# Antibody Fv mutations against a putative quinol monooxygenase

The target was a putative quinol monooxygenase from Maridesulfovibrio sp., with this sequence: MTARIKAKSGCVDELRARLEKSVGGCAGQEGLLIYYLHQDKDDPALFMVYGHFSSEASYRMHMDSELLRKTYDDIVGLVESLPEVKFWTMLEKTGV

The starting Fv, numbered sequentially along each chain, was: VH: EVQLQQSGAELVKPGASVKLSCTASGFTNTSLFIHWVKQRPEQGLEWIGRILTGSGNTKYDPKFQGKATITADTSSNSAYLQLSSLTSEDTAVYYCSRFRLGIGLDYWGQGTLVTVSA VL: DIQMTQSPSSLSASLGGKVTITCKASQDIISALAWYQHKPGKGPRLLIHYASSLQPGIPSRFSGSGSGRDYSFSISNLEPEDIATYYCLQTLQDLTFGGGTKLEIK

Predicted structure:
């Protein structure tokens, strides 16, 4: 899963803080294998979350969590547009 | 109390335009995803488009491009749907609804009936 | 564009019975599916989100299941208040409603 999130003008620092808190708060969540926050190197207002889940059920549990619910409710005033979510089939991996 | 209050019913002539309103109250956020949905008696529910009220960012279903224009006014916590070049096919109930990220359309207005009649 | 095929278009059932409605998406929607109840003169009511998660205050006789492209919604122990039109909605991208199912109690 990848999610692209664009901050509204003047909201970059606050959006970053909310996203960092959300990602850090997901530690130990069942079925959440990888959950990494990135900032675009050229556009500081653009963020990307990279997530691996053990199953669709684990993704659903993550999306229904109170932590993520609060994150979404907190960031709606800070984003330029609807976060763009895309799903991928993993064909191959090396490392973790 | 969380509410979406829509403007009253409209009776309009073909070729005219109409502007419908949706006013949000009781929400803690100053920016909302507001969606517009058309309901014709025998065609079910159709998504028209949305606006993020804090940024003014919009998106439309291709079928409503050129027909519908969605705007917002953050000072009044309102969103608007303007329908242009009205025909009998635009006769419908129009709903506004709040899209909650991670859930869907959870709060709905009461609907506004638009009747296009010669 | 993601297309949603909902079946059947209408149902007739007895009080206390059970009905099942299905929705098929044109592509995998990763459980990003909601179910709505719509009664005349009222705005639609969200019953279920993420295919199977019941909204607060919705009776447990409403249920949803499915994954990928194939989803189902059931009402058990049918009551007169369940007379309505039911819709699925894909929420993955650019919202798309199913065609709806009119439920009647005979």

Every structure and every effect on binding described here is a computational prediction, not a measurement.

## CDR-H1 and the light chain loops

In round 1, when heavy F33G and light S31R were introduced together, the complex was predicted to be far weaker. In the starting design, heavy F33 in CDR-H1 lay against target V76, S81 and L82, while light S31 in CDR-L1 hydrogen-bonded to target E56 and R60. The variant could not be placed on the target with confidence, so its contacts were unknown. Glycine removes a whole hydrophobic side chain, and arginine brings bulk and positive charge next to target R60. Either could have done the damage, and the starting design remained the running best.

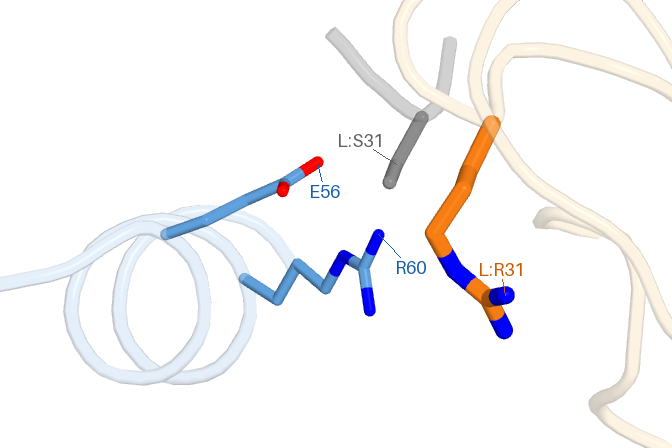
Light S31R is shown with target E56 and R60, with the old side chain gray, the new one orange and target residues blue, as in all the close-ups. These views use one predicted model apiece and draw its polar contacts as dashes; the text follows the consensus of the predictions, so the two can differ.

In round 2, the light I30Y variant was expected to bind the target more tightly than the running best. Light I30 in CDR-L1 had touched target E56, Y59 and F87, whereas the tyrosine kept only the contact with F87. An aromatic ring may be a better partner for that phenylalanine, but the contacts alone did not explain the gain. Light I30Y was carried forward.

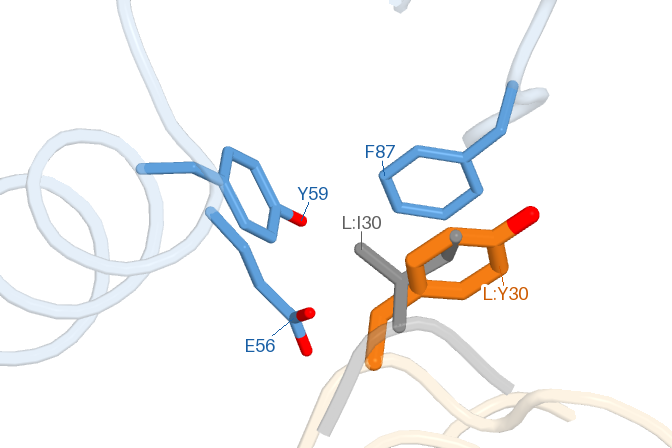
Light I30Y is shown with target E56, Y59 and F87.

In round 3, light Y50W was predicted to be favorable for binding. Light Y50 in CDR-L2 had rested on target R60 and M63, and tryptophan extended that coverage along the helix to Y59 and D64. Its broad indole ring probably suited a surface made of long side chains and an aromatic neighbor. Nearby, light Y30 now reached target Y59, and light S31 gave up its hydrogen bond to target R60 while gaining backbone and side-chain bonds to E56. Light Y50W joined the running best.

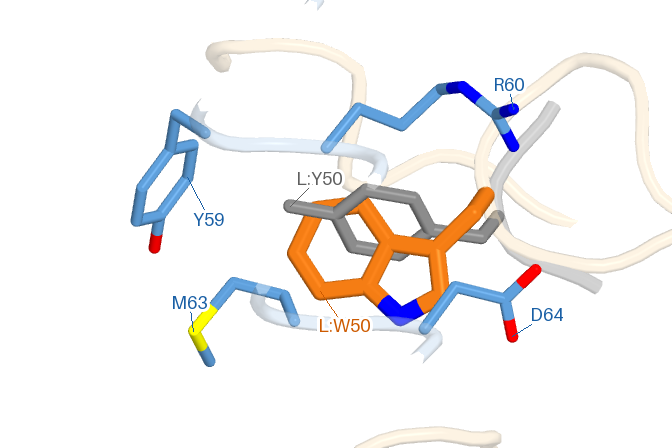
Light Y50W is shown with target Y59, R60, M63 and D64.

## Around target V76, and the edge of CDR-L2

In round 4, when heavy F33W and heavy L52Y were combined, the modelled complex was much weaker. At heavy position 33, tryptophan kept target L82 and touched S81 but lost V76. Heavy L52 in CDR-H2 had lain against target V79 and S81; the tyrosine instead rested on V76 and hydrogen-bonded to the backbone of V76 and G77. Heavy F99 picked up target L82, but heavy S55 and N57 lost their packing on target E80 and S81, respectively. Two enlarged side chains may have pushed CDR-H2 off the target loop, at a cost the new hydrogen bonds did not repay. Neither mutation was kept.

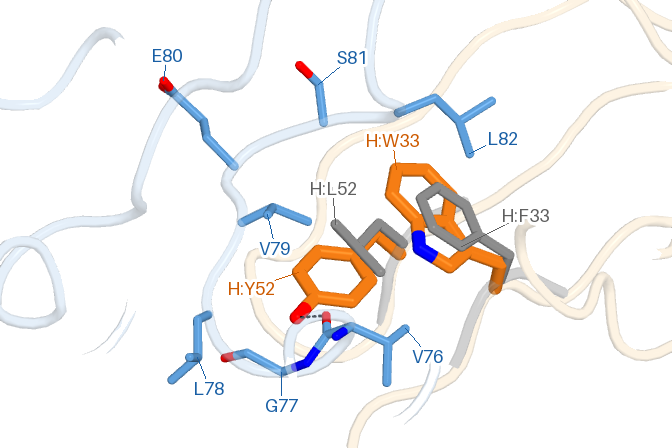
Heavy L52Y and F33W are shown with the target stretch from V76 to L82.

In round 5, the light S52G variant was predicted to bind about as well as the running best. This CDR-L2 position only grazed target R60, whether it held serine or glycine. The serine side chain seemed to contribute little, so removing it cost little. The running best was unchanged.

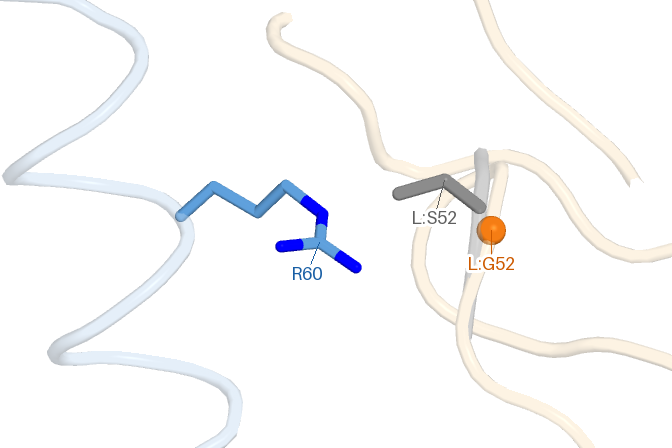
Light S52G is shown with target R60.

In round 6, heavy F33L was roughly neutral for predicted binding. Phenylalanine had touched target V76 and L82, and the smaller leucine held only L82. An aromatic ring was apparently not essential here, provided that a sizable hydrophobic side chain still met L82. With no clear advantage for leucine, heavy F33 stayed.

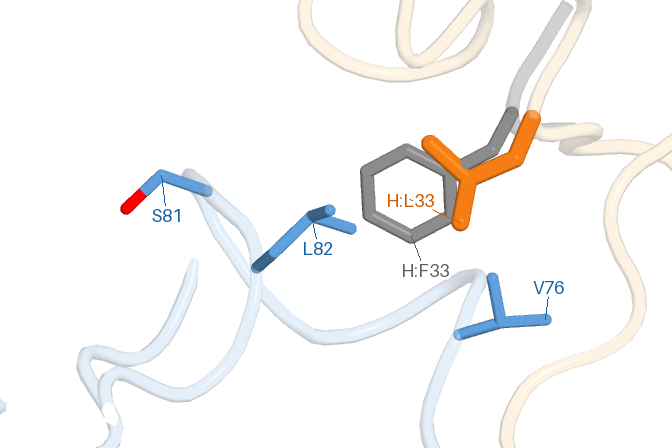
Heavy F33L is shown with target V76, S81 and L82.

In round 7, when heavy F33P was introduced, the computed complex was far weaker. Proline made the opposite trade to leucine, keeping target V76 and losing L82. Heavy L52 moved from target V79 to L82, heavy N29 lost its packing on target V76, and the backbone of heavy G54 found a hydrogen bond to target K8. Proline is short and constrains the backbone, so it probably both underfilled the site and disturbed the neighboring loops. It was rejected.

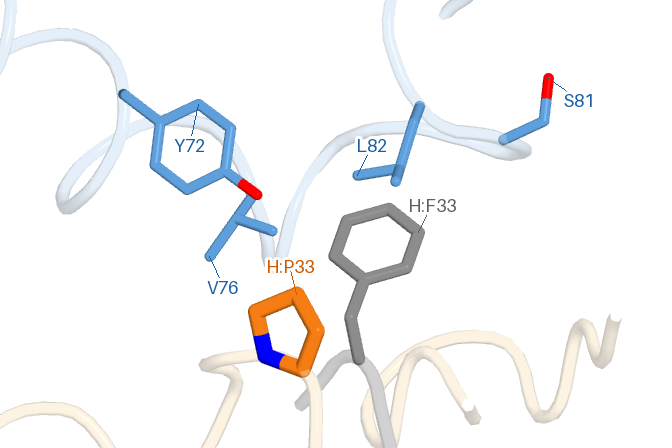
Heavy F33P is shown with target Y72, V76, S81 and L82.

## The center of the interface and its flanks

In round 8, the heavy L101F variant was expected to bind less tightly than the running best. Heavy L101 in CDR-H3 had touched only target Y72. Phenylalanine also reached target M63 and L82, but heavy R50 lost its own contact with L82. The rigid ring may have crowded a neighbor out as it entered this hydrophobic patch, so touching more of the target need not mean a better fit. The leucine was retained.

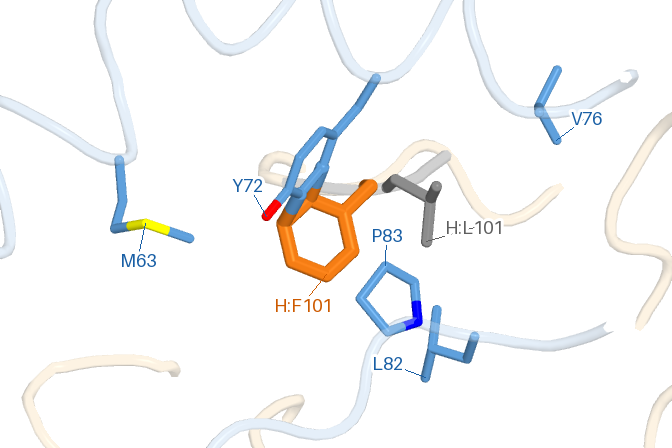
Heavy L101F is shown with target M63, Y72, V76, L82 and P83.

In round 9, the pairing of light W50Y and light L92F was predicted to be unfavorable for binding. Back at light position 50, tyrosine kept target R60 and M63 and made a backbone hydrogen bond to R60, but no longer covered Y59 or D64. In CDR-L3, light F92 lay on target F87 just as leucine had. Light Y30 lost target Y59, light S31 lost its backbone bond to target E56, and heavy R50 lost target L82. Much of this undid round 3, making the reversion a likely contributor, although the effect of light L92F could not be separated. Both were discarded.

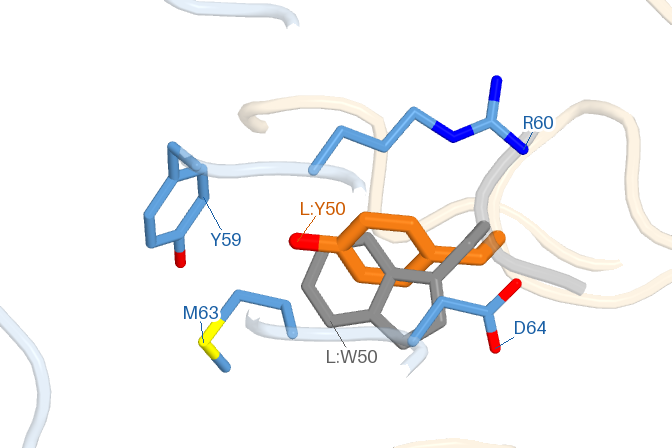
Light W50Y is shown with target Y59, R60, M63 and D64.

In round 10, when heavy S55D was introduced, the predicted complex was much weaker. Heavy S55 in CDR-H2 had packed against target E80 and hydrogen-bonded to its backbone. Aspartate lost both interactions and lay against target K8 instead. Unlike serine, it normally has no side-chain hydrogen to donate, and its charge may have been repelled by E80. Heavy L52 slid from target V79 and S81 onto E80, and heavy R50 lost target L82. New contacts from heavy S31 to target K8 and from heavy F33 to target S81 evidently did not compensate, and the serine stayed.

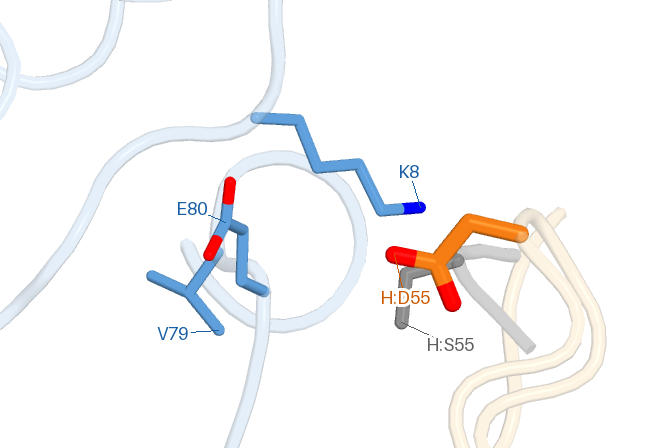
Heavy S55D is shown with target K8, V79 and E80.

In round 11, the light S53T variant was expected to bind about as well as the running best. Light S53 in CDR-L2 hydrogen-bonded to target R60 and D64. Threonine preserved both bonds and added some packing on D64. The shared hydroxyl was probably what mattered, with the extra methyl group merely tolerated. The mutation was not adopted.

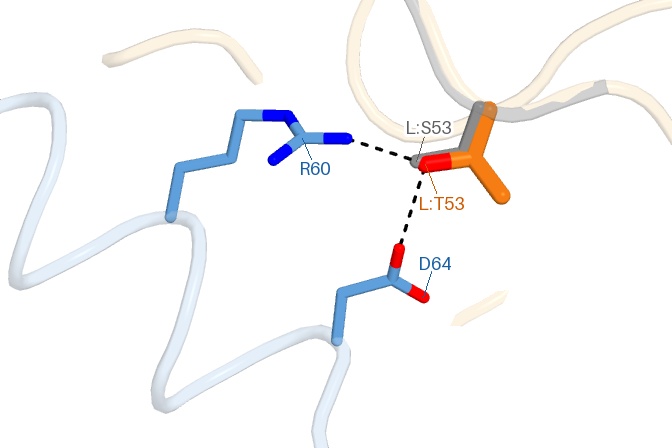
Light S53T is shown with target R60 and D64.

## CDR-H3 and its neighbors

In round 12, heavy R100W together with heavy G102S was unfavorable for computed binding. Heavy R100 in CDR-H3 had formed a salt bridge with target D73, though it also sat close to the like-charged target R69. Tryptophan removed that repulsion, lay against target R69, Y72 and D73, and hydrogen-bonded to D73, but it could not form the salt bridge. Heavy position 102 made only glancing contact before and after. Heavy F33 gained target S81, and heavy F99 met target L82 as heavy R50 lost it. The missing charge pair was a plausible cause, but replacing glycine could also have restricted the loop. Neither mutation was carried forward.

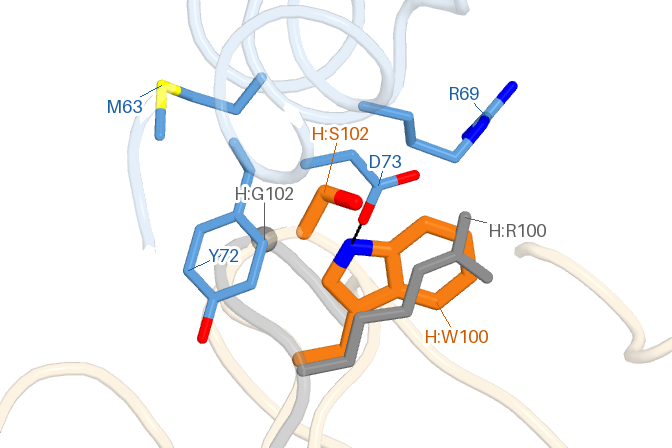
Heavy R100W and G102S are shown with target M63, R69, Y72 and D73.

In round 13, when heavy L52H and heavy I103Y were introduced, the modelled complex was weaker. Histidine traded the leucine's packing on target V79 and S81 for a hydrogen bond to the backbone of V76. In CDR-H3, heavy Y103 kept the isoleucine's contact with target R69 and added a hydrogen bond to it. Heavy N57 lost target S81, which heavy F33 and R50 now contacted, while heavy F99 reached target L82 and heavy R100 was no longer close to the charge of target R69. As in round 4, a polar ring at heavy position 52 had left the target loop, which hinted that leucine fitted better, though neither round isolated it. The running best stood.

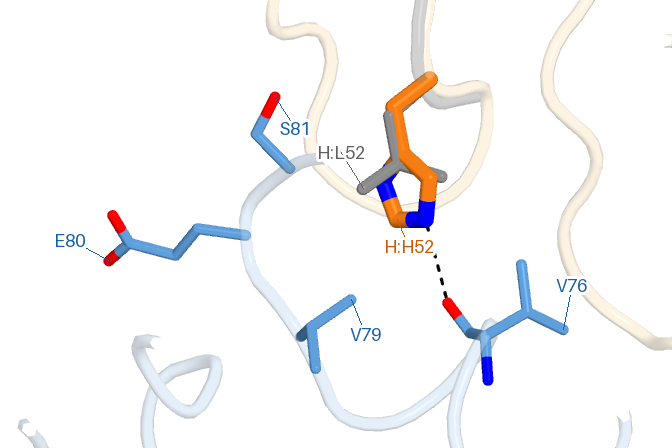
Heavy L52H is shown with target V76, V79, E80 and S81.

In round 14, the variant with heavy L101M and light S52Q was predicted to bind more tightly than the running best. Methionine kept target Y72 and extended to V76, L82 and P83. Unlike the phenylalanine of round 8, it left heavy R50 on target L82, perhaps because a slender, flexible chain could enter the patch without crowding it. Light Q52 packed against target R60, which serine had only brushed, while light S53 lost its hydrogen bond to that arginine. Either mutation or both could have supplied the gain, and both were carried forward.

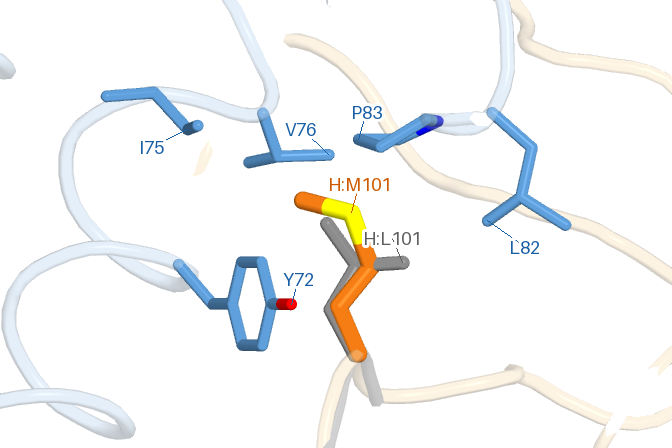
Heavy L101M is shown with target Y72, I75, V76, L82 and P83.

In round 15, heavy F33H was predicted to be strongly unfavorable for binding. Histidine touched target V76 and L82 just as phenylalanine had, so its own contacts did not account for the drop. Burying a polar ring against these hydrophobic residues was probably costly, which fitted the tolerance for leucine in round 6. In CDR-H2, heavy L52 lost target V79, heavy N57 lost target S81, and heavy S55 came to touch target K8. Heavy F33 was retained.

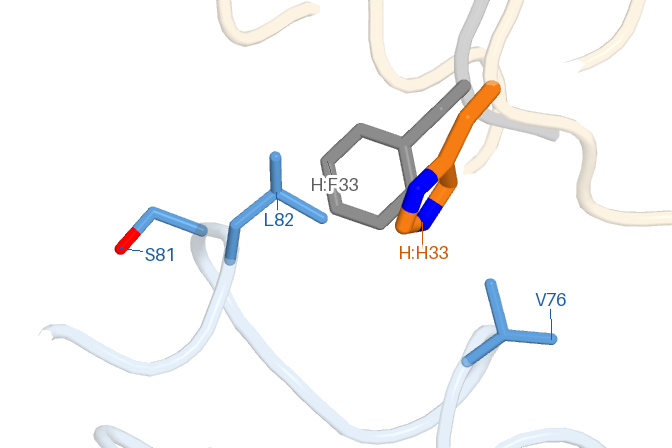
Heavy F33H is shown with target V76, S81 and L82.

## What the target asked of a binder

The best design overall came from round 14 and carried light I30Y, Y50W and S52Q with heavy L101M. It was predicted to bind far better than the starting Fv, and its interface was modelled with confidence.

Its sequence was: VH: EVQLQQSGAELVKPGASVKLSCTASGFTNTSLFIHWVKQRPEQGLEWIGRILTGSGNTKYDPKFQGKATITADTSSNSAYLQLSSLTSEDTAVYYCSRFRMGIGLDYWGQGTLVTVSA VL: DIQMTQSPSSLSASLGGKVTITCKASQDIYSALAWYQHKPGKGPRLLIHWAQSLQPGIPSRFSGSGSGRDYSFSISNLEPEDIATYYCLQTLQDLTFGGGTKLEIK

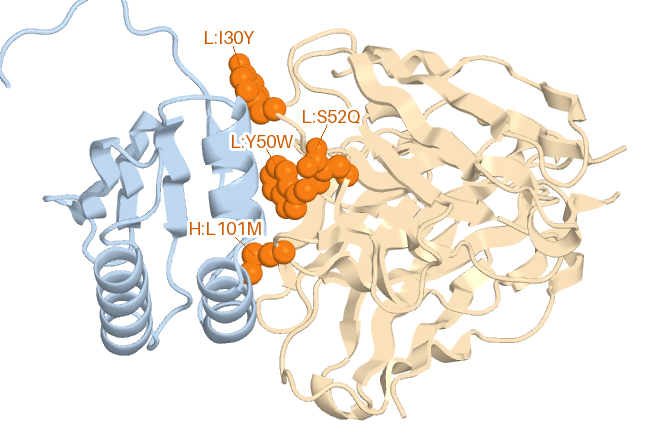
The whole final complex is shown with the target pale blue, the binder pale orange and the side chains that differ from the start as orange spheres.

On the light chain, the predictions favored aromatic coverage: tryptophan at position 50 across target Y59, R60, M63 and D64, and tyrosine at position 30 beside target Y59 and F87. Small hydroxyl side chains suited the helix's acidic residues, with light S31 bonding to target E56 and either serine or threonine at light position 53 bonding to target D64. Light position 52 tolerated glycine, and its glutamine was part of a favorable pair.

On the heavy chain, the predictions favored hydrophobic side chains of the right shape around target Y72, V76 and L82. That meant phenylalanine or leucine at position 33 and, on the evidence of a paired mutation, flexible methionine at position 101. They also supported keeping heavy S55 against the backbone of target E80 and, less directly, heavy L52 on target V79 and S81 and heavy R100 paired with target D73.

The clearest things to avoid were proline or histidine at heavy position 33, aspartate at heavy position 55 and phenylalanine at heavy position 101. Glycine or tryptophan at heavy position 33, polar rings at heavy position 52 and arginine at light position 31 were suspect, but appeared only alongside other mutations. New hydrogen bonds did not rescue predicted binding in any variant that loosened the hold of CDR-H2 on the target loop from V79 to S81.